User: What is the target?

Advisor: It is phosphoheptose isomerase, or possibly one domain of it, and the binder is a nanobody. Structures and binding outcomes alike are in silico predictions from a model, not measurements.

User: Here are the sequences.

Target: MLNGNTKKKYVVDIDNTICTQETNYANAKPIQSRINYINKLYDEGNTIVYFTARGTETGINWREVSENQFVTWGVKFHKLIFGKPSADYYIDDKAFEIEHLDKIIEGSEI

Starting nanobody: QVQLVETGGGLVQAGGSLRLSCAASGNISSSYDTGWFRQAPGKQRELVAAIFSTGNPGYADSVKGRFTISRDNTKGSVYLQMNSLKPEDTAVYYCAAPEPGQSLYGYGYWGRGTQVTVSS

Predicted complex (target, then binder):
């Protein structure tokens, strides 16, 4: 919604971001505080795209599992994109470390 | 042109069952993801079940094991079988079919809703 703020597009990871990192992605557990905050960004009119490395190295199709988890966890989003290159590090001028998001969430809690 | 119509709501005792139907006046079913949302008084609308265009079903944690979503691709109708109903399931239930390429929360077609009331 336009209320004097510029609306933004957020590209968000899944594992270690909105859920736990698990060997089998079906066992991932939601990190609800992060989901709730990103859902708030969605509700404020921002574009939310999830982009995941799930299955990039193995070729396993994790779309159905991920879609089911998003319904279960109540995740709001515009797109879910696979094919993110798997990496030890991402170097990008627009990236947030996930701990920075946690601090933002803590600062917004009363 | 295209209208979604929910049917099958009503009053039922706790532990009972209802079957909701979502029918379209046009043919939008097989290329669309379809979801059932519900909204209780004073609460935000929430997604309870979805069937993706691939046929993959998904369920909110609160209804897993009790609700089953299905689609008749011939008719383009989507159904929500609701078993073991609880008073907490009381809400207006809406079906929605976002435009292809949109998530379940995207714009598209919405029904007018059907009331489900579960008495204790």
């Amino acid at each position: 919604m336009l209320n004097g703020n510029t609306k933004k597009k957020y590209v968000v990871d899944i594992d270690n971001t909105i859920c736990t990192q698990e060997t089998n992605y079906a066992n991932a557990k939601p990190i609800q505080s992060r989901i709730n905050y990103i859902n708030k960004l969605y509700d404020e009119g921002n574009t939310i795209v999830y982009f995941t490395a799930r299955g990039t190295e193995t070729g396993i199709n994790w779309r159905e599992v991920s879609e089911n988890q998003f319904v279960t966890w109540g995740v709001k989003f515009h797109k879910l994109i696979f094919g993110k290159p798997s990496a030890d590090y991402y170097i990008d001028d627009k990236a947030f470390e996930i701990e920075h998001l946690d601090k933002i969430i803590e600062g917004s809690e009363i | 042109q295209v209208q979604l119509v929910e049917t099958g709501g009503g009053l039922v005792q706790a532990g009972g069952s209802l079957r909701l139907s979502c029918a379209a006046s046009g043919n939008i079913s097989s290329s669309y993801d379809t979801g059932w949302f519900r909204q209780a008084p004073g609460k935000q609308r929430e997604l309870v079940a979805a069937i993706f265009s691939t046929g993959n079903p998904g369920y909110a944690d609160s209804v897993k094991g009790r609700f089953t979503i299905s689609r008749d691709n011939t008719k383009g109708s989507v159904y929500l079988q609701m078993n073991s109903l609880k008073p907490e399931d009381t809400a207006v239930y809406y079906c929605a079919a976002p435009e292809p390429g949109q998530s379940l929360y995207g714009y598209g077609y919405w029904g007018r809703g059907t009331q489900v009331t579960v008495s204790s």

Where is the site?

Advisor: It spans the target's helical residues Y42, D43, E64, E67, N68, V71 and T72, loop residues V75 to H78, and strand residue K79. The nanobody meets it with CDR2, CDR3 and some framework. Numbering runs sequentially along each chain, not by an antibody scheme. Each round is compared with the reference, the best design so far.

User: The first round makes the nanobody mutations N56T and P57G in CDR2, and L104I in CDR3. What happens?

Advisor: The modelled interaction gets much weaker. The original N56 hydrogen-bonds to the target's E67, N68 and E64 backbone, while P57 only grazes N68 and L104 has no steady contact. The variant has no reliable pose. Losing those bonds is a plausible cause, but the mutations can't be separated.

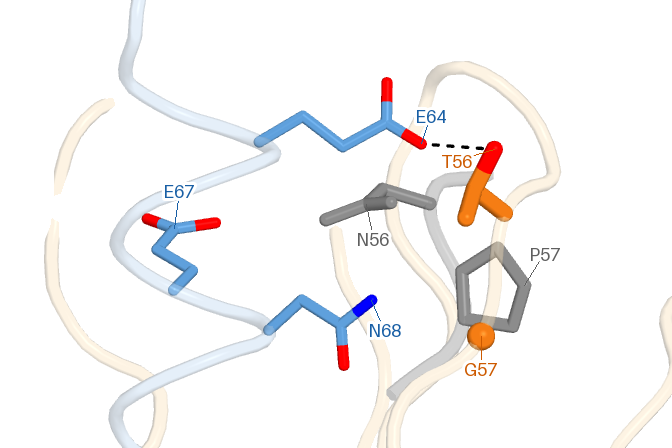
N56T and P57G near target E64, E67 and N68, with old side chains gray, new ones orange and target residues blue. These views use one predicted model apiece and draw its polar contacts as dashes; the text counts only contacts that most of the models share.

User: What about Y107P, in CDR3?

Advisor: Predicted affinity increases, and this becomes the reference. Neither residue touches the target steadily, so direct contacts don't explain the gain. Proline restricts the backbone and may favor a useful loop shape.

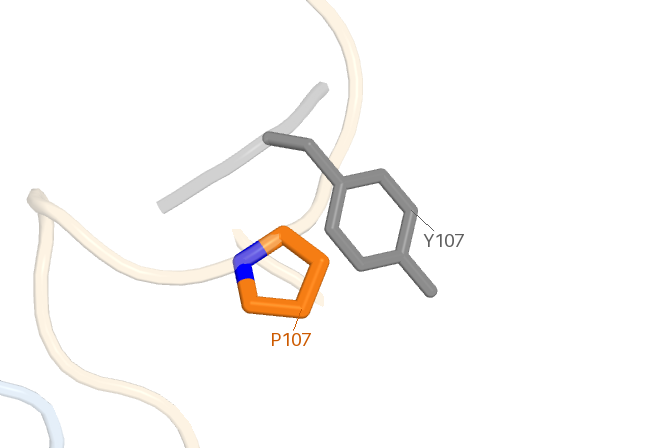
Y107P, with no target residue close enough to draw.

User: And Y105R, in the same loop?

Advisor: Predicted affinity decreases sharply. The nanobody's Y105 rests against target Y42 and K76, and its backbone hydrogen-bonds to Y42. With arginine, the model cannot place the binder confidently. An aromatic ring probably suits this patch better than a flexible positive chain beside a lysine.

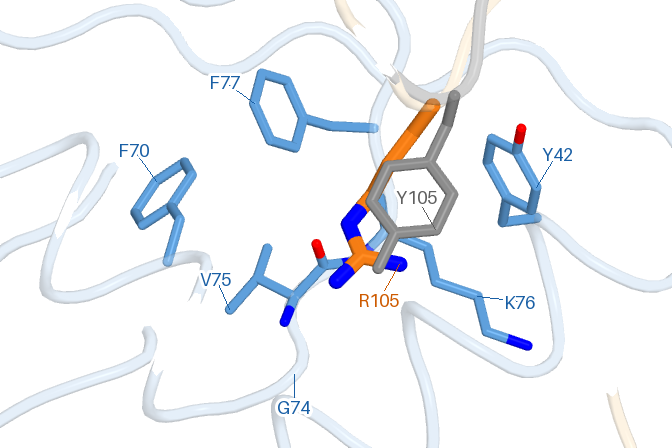
Y105R laid onto the earlier pose, near target Y42, K76 and F77.

User: How does N56V do alone?

Advisor: It makes the modelled interaction far weaker. In the reference, N56 lies against target E64 and hydrogen-bonds to its backbone and to N68. Valine's side chain cannot make such bonds, and the pose becomes uncertain, which suggests the amide matters.

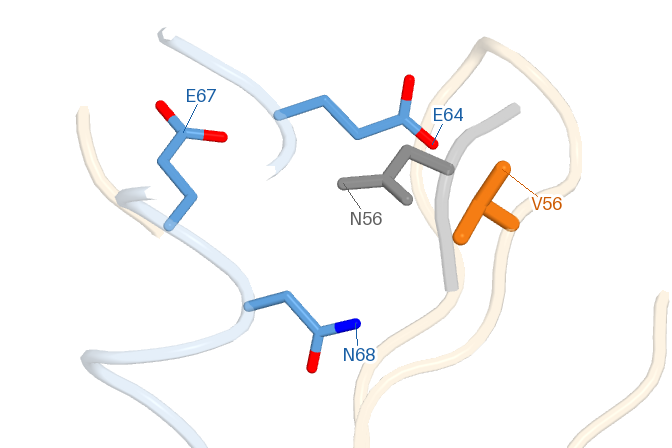
N56V near target E64, E67 and N68.

User: Next, T54V and G58S in CDR2, with S103T?

Advisor: There is a large decrease in predicted affinity. T54 only brushes target E64, and G58 brushes N68 and V71. S103 does more: it hydrogen-bonds to the backbone of target F77 and pairs backbone to backbone with H78. Threonine keeps a hydroxyl but adds a branch that might crowd this spot. With no dependable pose, any of the three could be responsible.

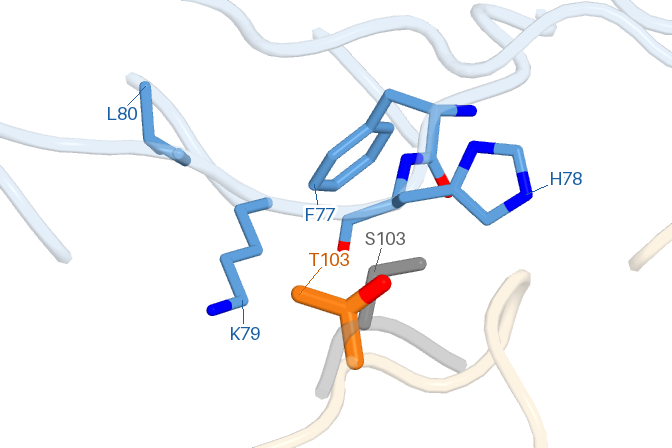
S103T laid onto the earlier pose, near target F77, H78 and K79.

User: What do N56G, G101V and S103G do together?

Advisor: The modelled interaction weakens greatly. The glycines remove the side chains that bond to the target around E64 and F77, and valine adds bulk where G101 skims K79. No clear pose remains, perhaps because both CDRs lose an anchor.

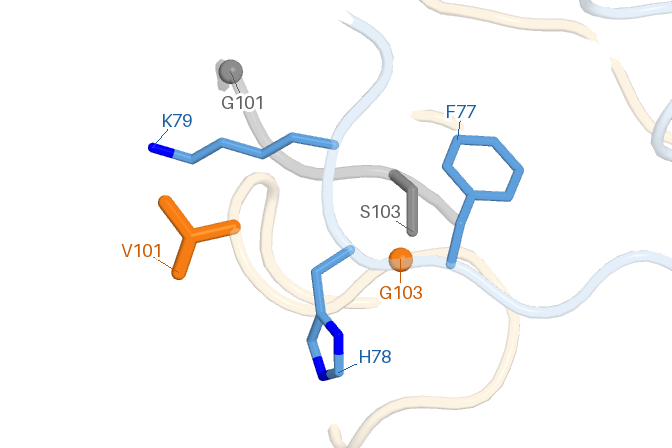
S103G and G101V near target F77, H78 and K79.

User: And T54V, Y59N and Y105D?

Advisor: Predicted affinity falls steeply. T54 is peripheral, and Y59 bonds to target T72 through its backbone, which asparagine could in principle preserve. Aspartate removes the ring lying against Y42 and K76. That is a reasonable suspect, though the unsettled pose cannot confirm it.

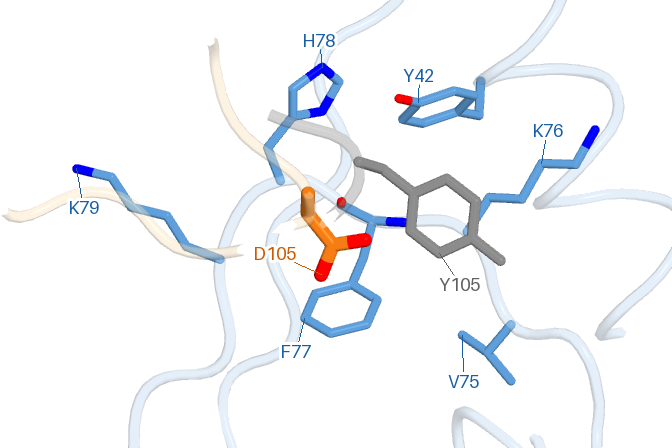
Y105D laid onto the earlier pose, near target Y42, K76 and F77.

User: What comes of N56R, P57E and Y105V?

Advisor: A much weaker modelled interaction, with no trustworthy pose. Arginine might seem suited to the target's acidic E64 and E67, but it is far longer than the asparagine bonded there. The round also puts a charge near N68 and removes the ring at 105, so the cause is unresolved.

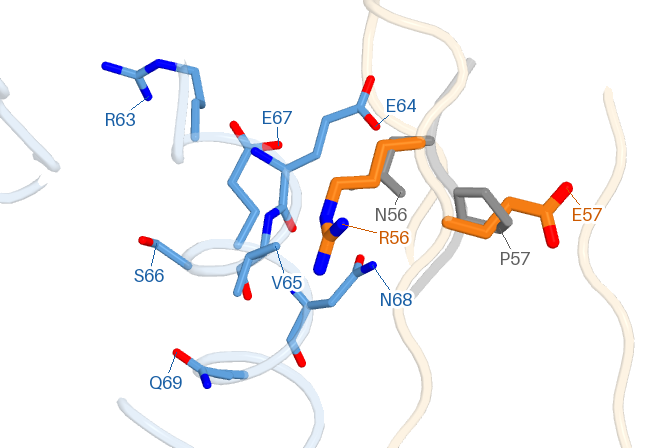
N56R and P57E laid onto the earlier pose, near target E64, E67 and N68.

User: How about G58Y by itself?

Advisor: Predicted affinity decreases markedly. G58 makes only glancing contact with target N68 and V71, yet tyrosine leaves the binder without a definite placement. There may be no room for a side chain, or the loop may need glycine's backbone freedom.

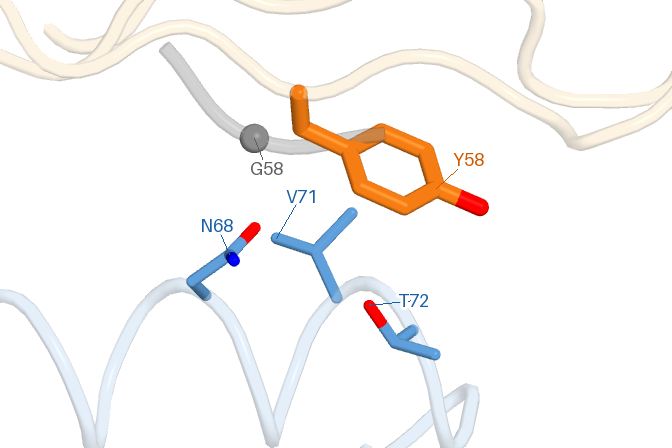
G58Y near target N68, V71 and T72.

User: Then P57N, S103F and Y105D?

Advisor: The modelled interaction gets far weaker, and the pose is unreliable. CDR3 loses both the hydroxyl that bonds to target F77 and the ring against Y42 and K76, while CDR2 loses a proline near N68. The CDR3 losses look more serious, but that is inference.

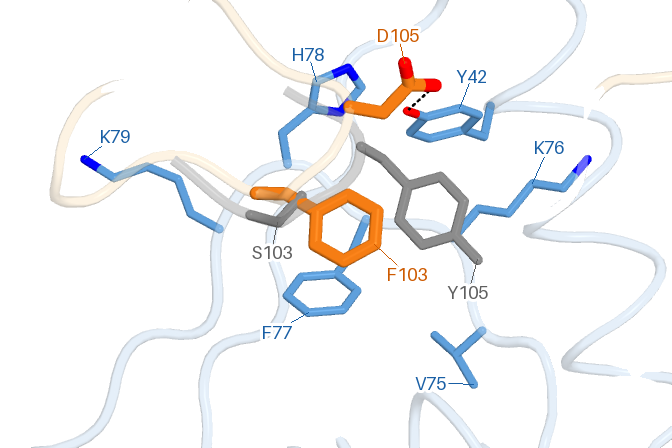
S103F and Y105D near target Y42, K76, F77 and H78.

User: What about F52Y and T54S in CDR2, plus G101D?

Advisor: This round brings a large drop in predicted affinity. F52 sits against target E67 and V71, whereas T54 and G101 lie at the fringe, by E64 and K79. Aspartate could in principle pair with K79, but no convincing pose emerges and no single mutation can be blamed.

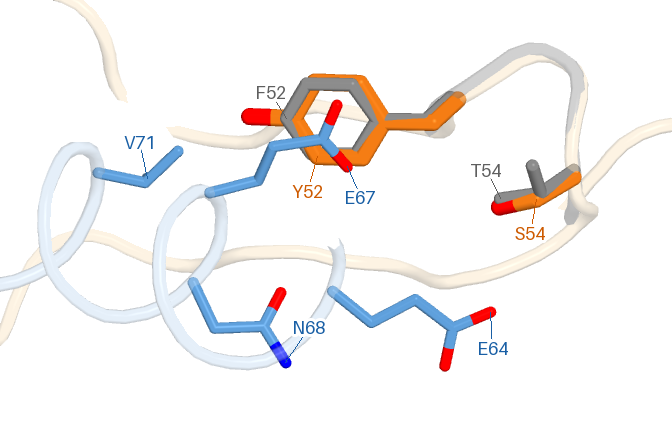
F52Y and T54S laid onto the earlier pose, near target E64, E67 and V71.

User: And F52Y with N56R and Y105S?

Advisor: Predicted affinity decreases heavily. This alters the ring against target V71, the amide bonded to E64 and N68, and the ring against Y42. The model finds no secure placement, possibly because several contacts are disturbed at once.

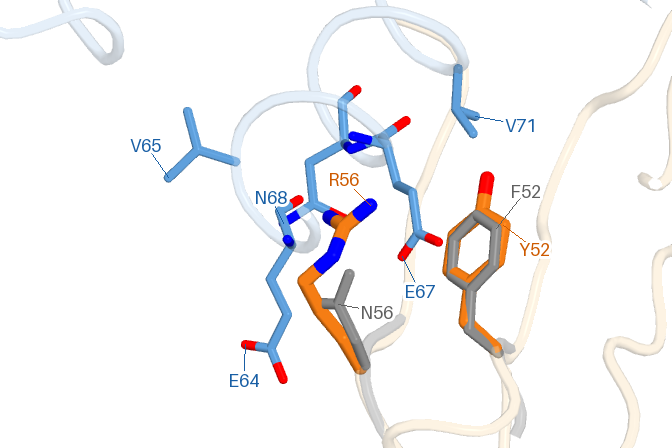
N56R and F52Y laid onto the earlier pose, near target E64, E67, N68 and V71.

User: What do T54S, Y105W and P107E give?

Advisor: The modelled interaction gets much stronger, and all three carry forward in the new reference. W105 keeps tyrosine's contacts with target Y42 and K76, reaches F77 too, and adds a hydrogen bond to the V75 backbone. Tryptophan's broader ring and NH donor suit such a patch. S54 still only grazes E64, and E107, like the proline, has no steady contact. The contacts point to W105, but its share isn't isolated.

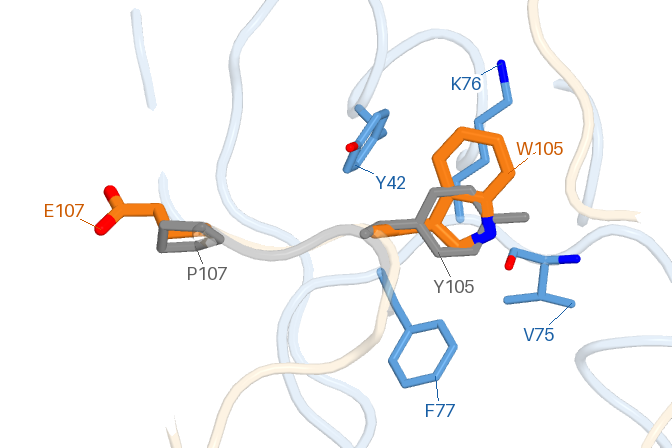
Y105W and P107E, with target Y42, V75, K76 and F77.

User: From there, S103V?

Advisor: Predicted affinity decreases greatly. Valine lies against target F77 and H78, but serine's hydrogen bond to the F77 backbone is gone, as is the backbone pairing with H78. Nonpolar contact apparently cannot replace those bonds.

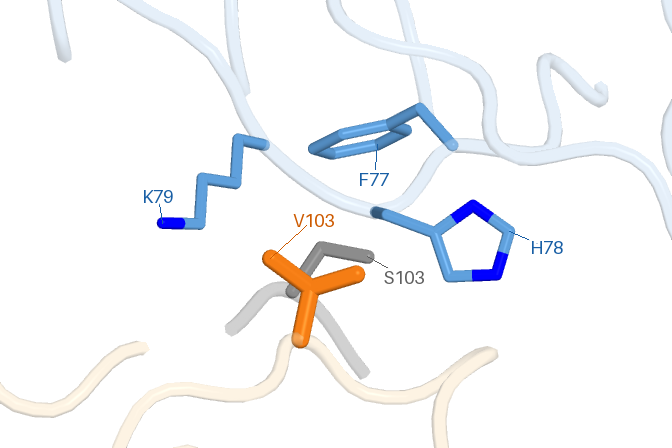
S103V near target F77, H78 and K79.

User: And S103K?

Advisor: The modelled interaction is far weaker, with no credible pose. Lysine can donate hydrogen bonds, but its charged tip is probably too far out to mimic serine's short reach to the F77 backbone.

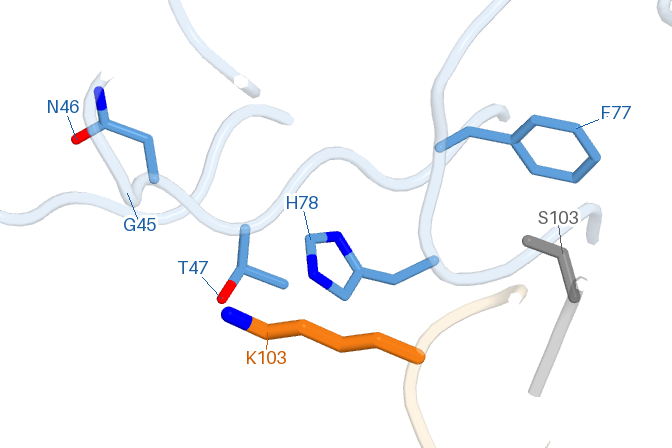
S103K laid onto the earlier pose, near target N46, F77 and H78.

User: How does G58N fare?

Advisor: It sharply lowers predicted affinity, and the pose becomes doubtful. Asparagine is smaller than tyrosine and might have bonded to target N68. The similar outcome suggests that this position needs glycine's size or flexibility.

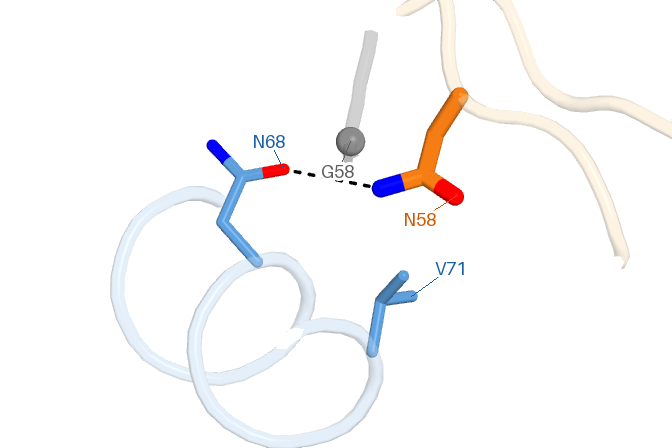
G58N near target N68 and V71.

User: What about P57E, G58F and G101F?

Advisor: The modelled interaction weakens considerably, leaving no firm pose. The original residues only skirt the target: P57 at N68, G58 at N68 and V71, and G101 at H78 and K79. Replacing G58 may be enough to explain it, judging from the single mutations there.

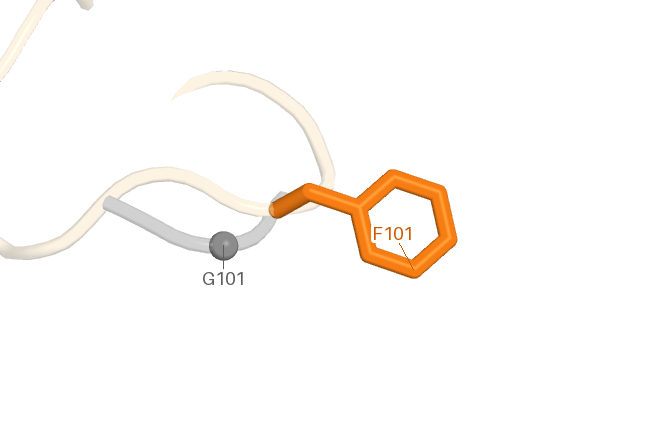
G101F laid onto the earlier pose, with no target residue close enough to draw.

User: And F52Y alone?

Advisor: Predicted affinity decreases steeply. F52 presses against target E67 and V71, and with one added hydroxyl the model loses confidence in the pose. The hydroxyl may crowd the helix or be buried without a partner.

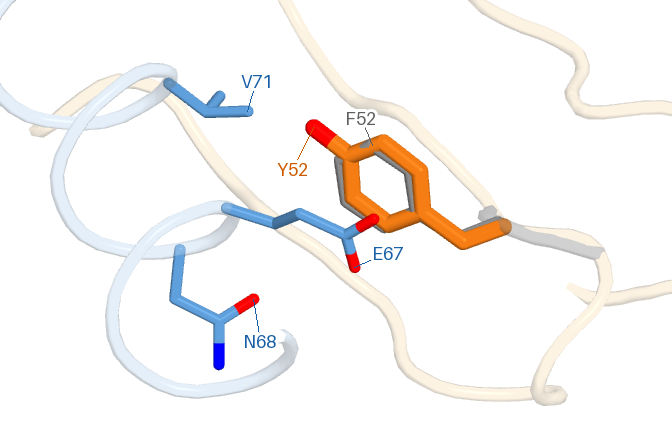
F52Y laid onto the earlier pose, near target E67, N68 and V71.

User: Which design is best overall?

Advisor: The one carrying T54S, Y105W and Y107E relative to the start. Its predicted affinity is far higher, and its interface is modelled confidently.

Its sequence is: QVQLVETGGGLVQAGGSLRLSCAASGNISSSYDTGWFRQAPGKQRELVAAIFSSGNPGYADSVKGRFTISRDNTKGSVYLQMNSLKPEDTAVYYCAAPEPGQSLWGEGYWGRGTQVTVSS

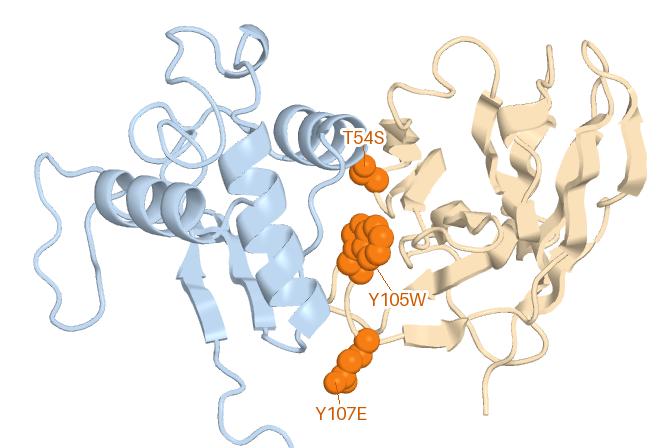
The whole final complex, with the target pale blue, the binder pale orange and side chains that differ from the start as orange spheres.

User: So what does this target want from a binder?

Advisor: The predictions favor two anchoring regions. Along the target's E64 to T72 helix, they favor phenylalanine at binder position 52 against E67 and V71, asparagine at 56 bonding to E64 and N68, and glycine at 58. At the target's Y42 and V75 to H78, they favor a small hydroxyl at 103, as serine, and a large aromatic at 105, tryptophan in the best design.

In support, the binder's L47 rests on V71, its K64 and Y59 backbone bond to T72, and its Q44 bonds to D43. Positions 54 and 107 appear more tolerant.

The predictions disfavor an added hydroxyl at 52, a side chain at 58, valine at 56 or 103, and long positive side chains at 103 or 105. A faint contact, as G58 shows, does not mean a position is free to change.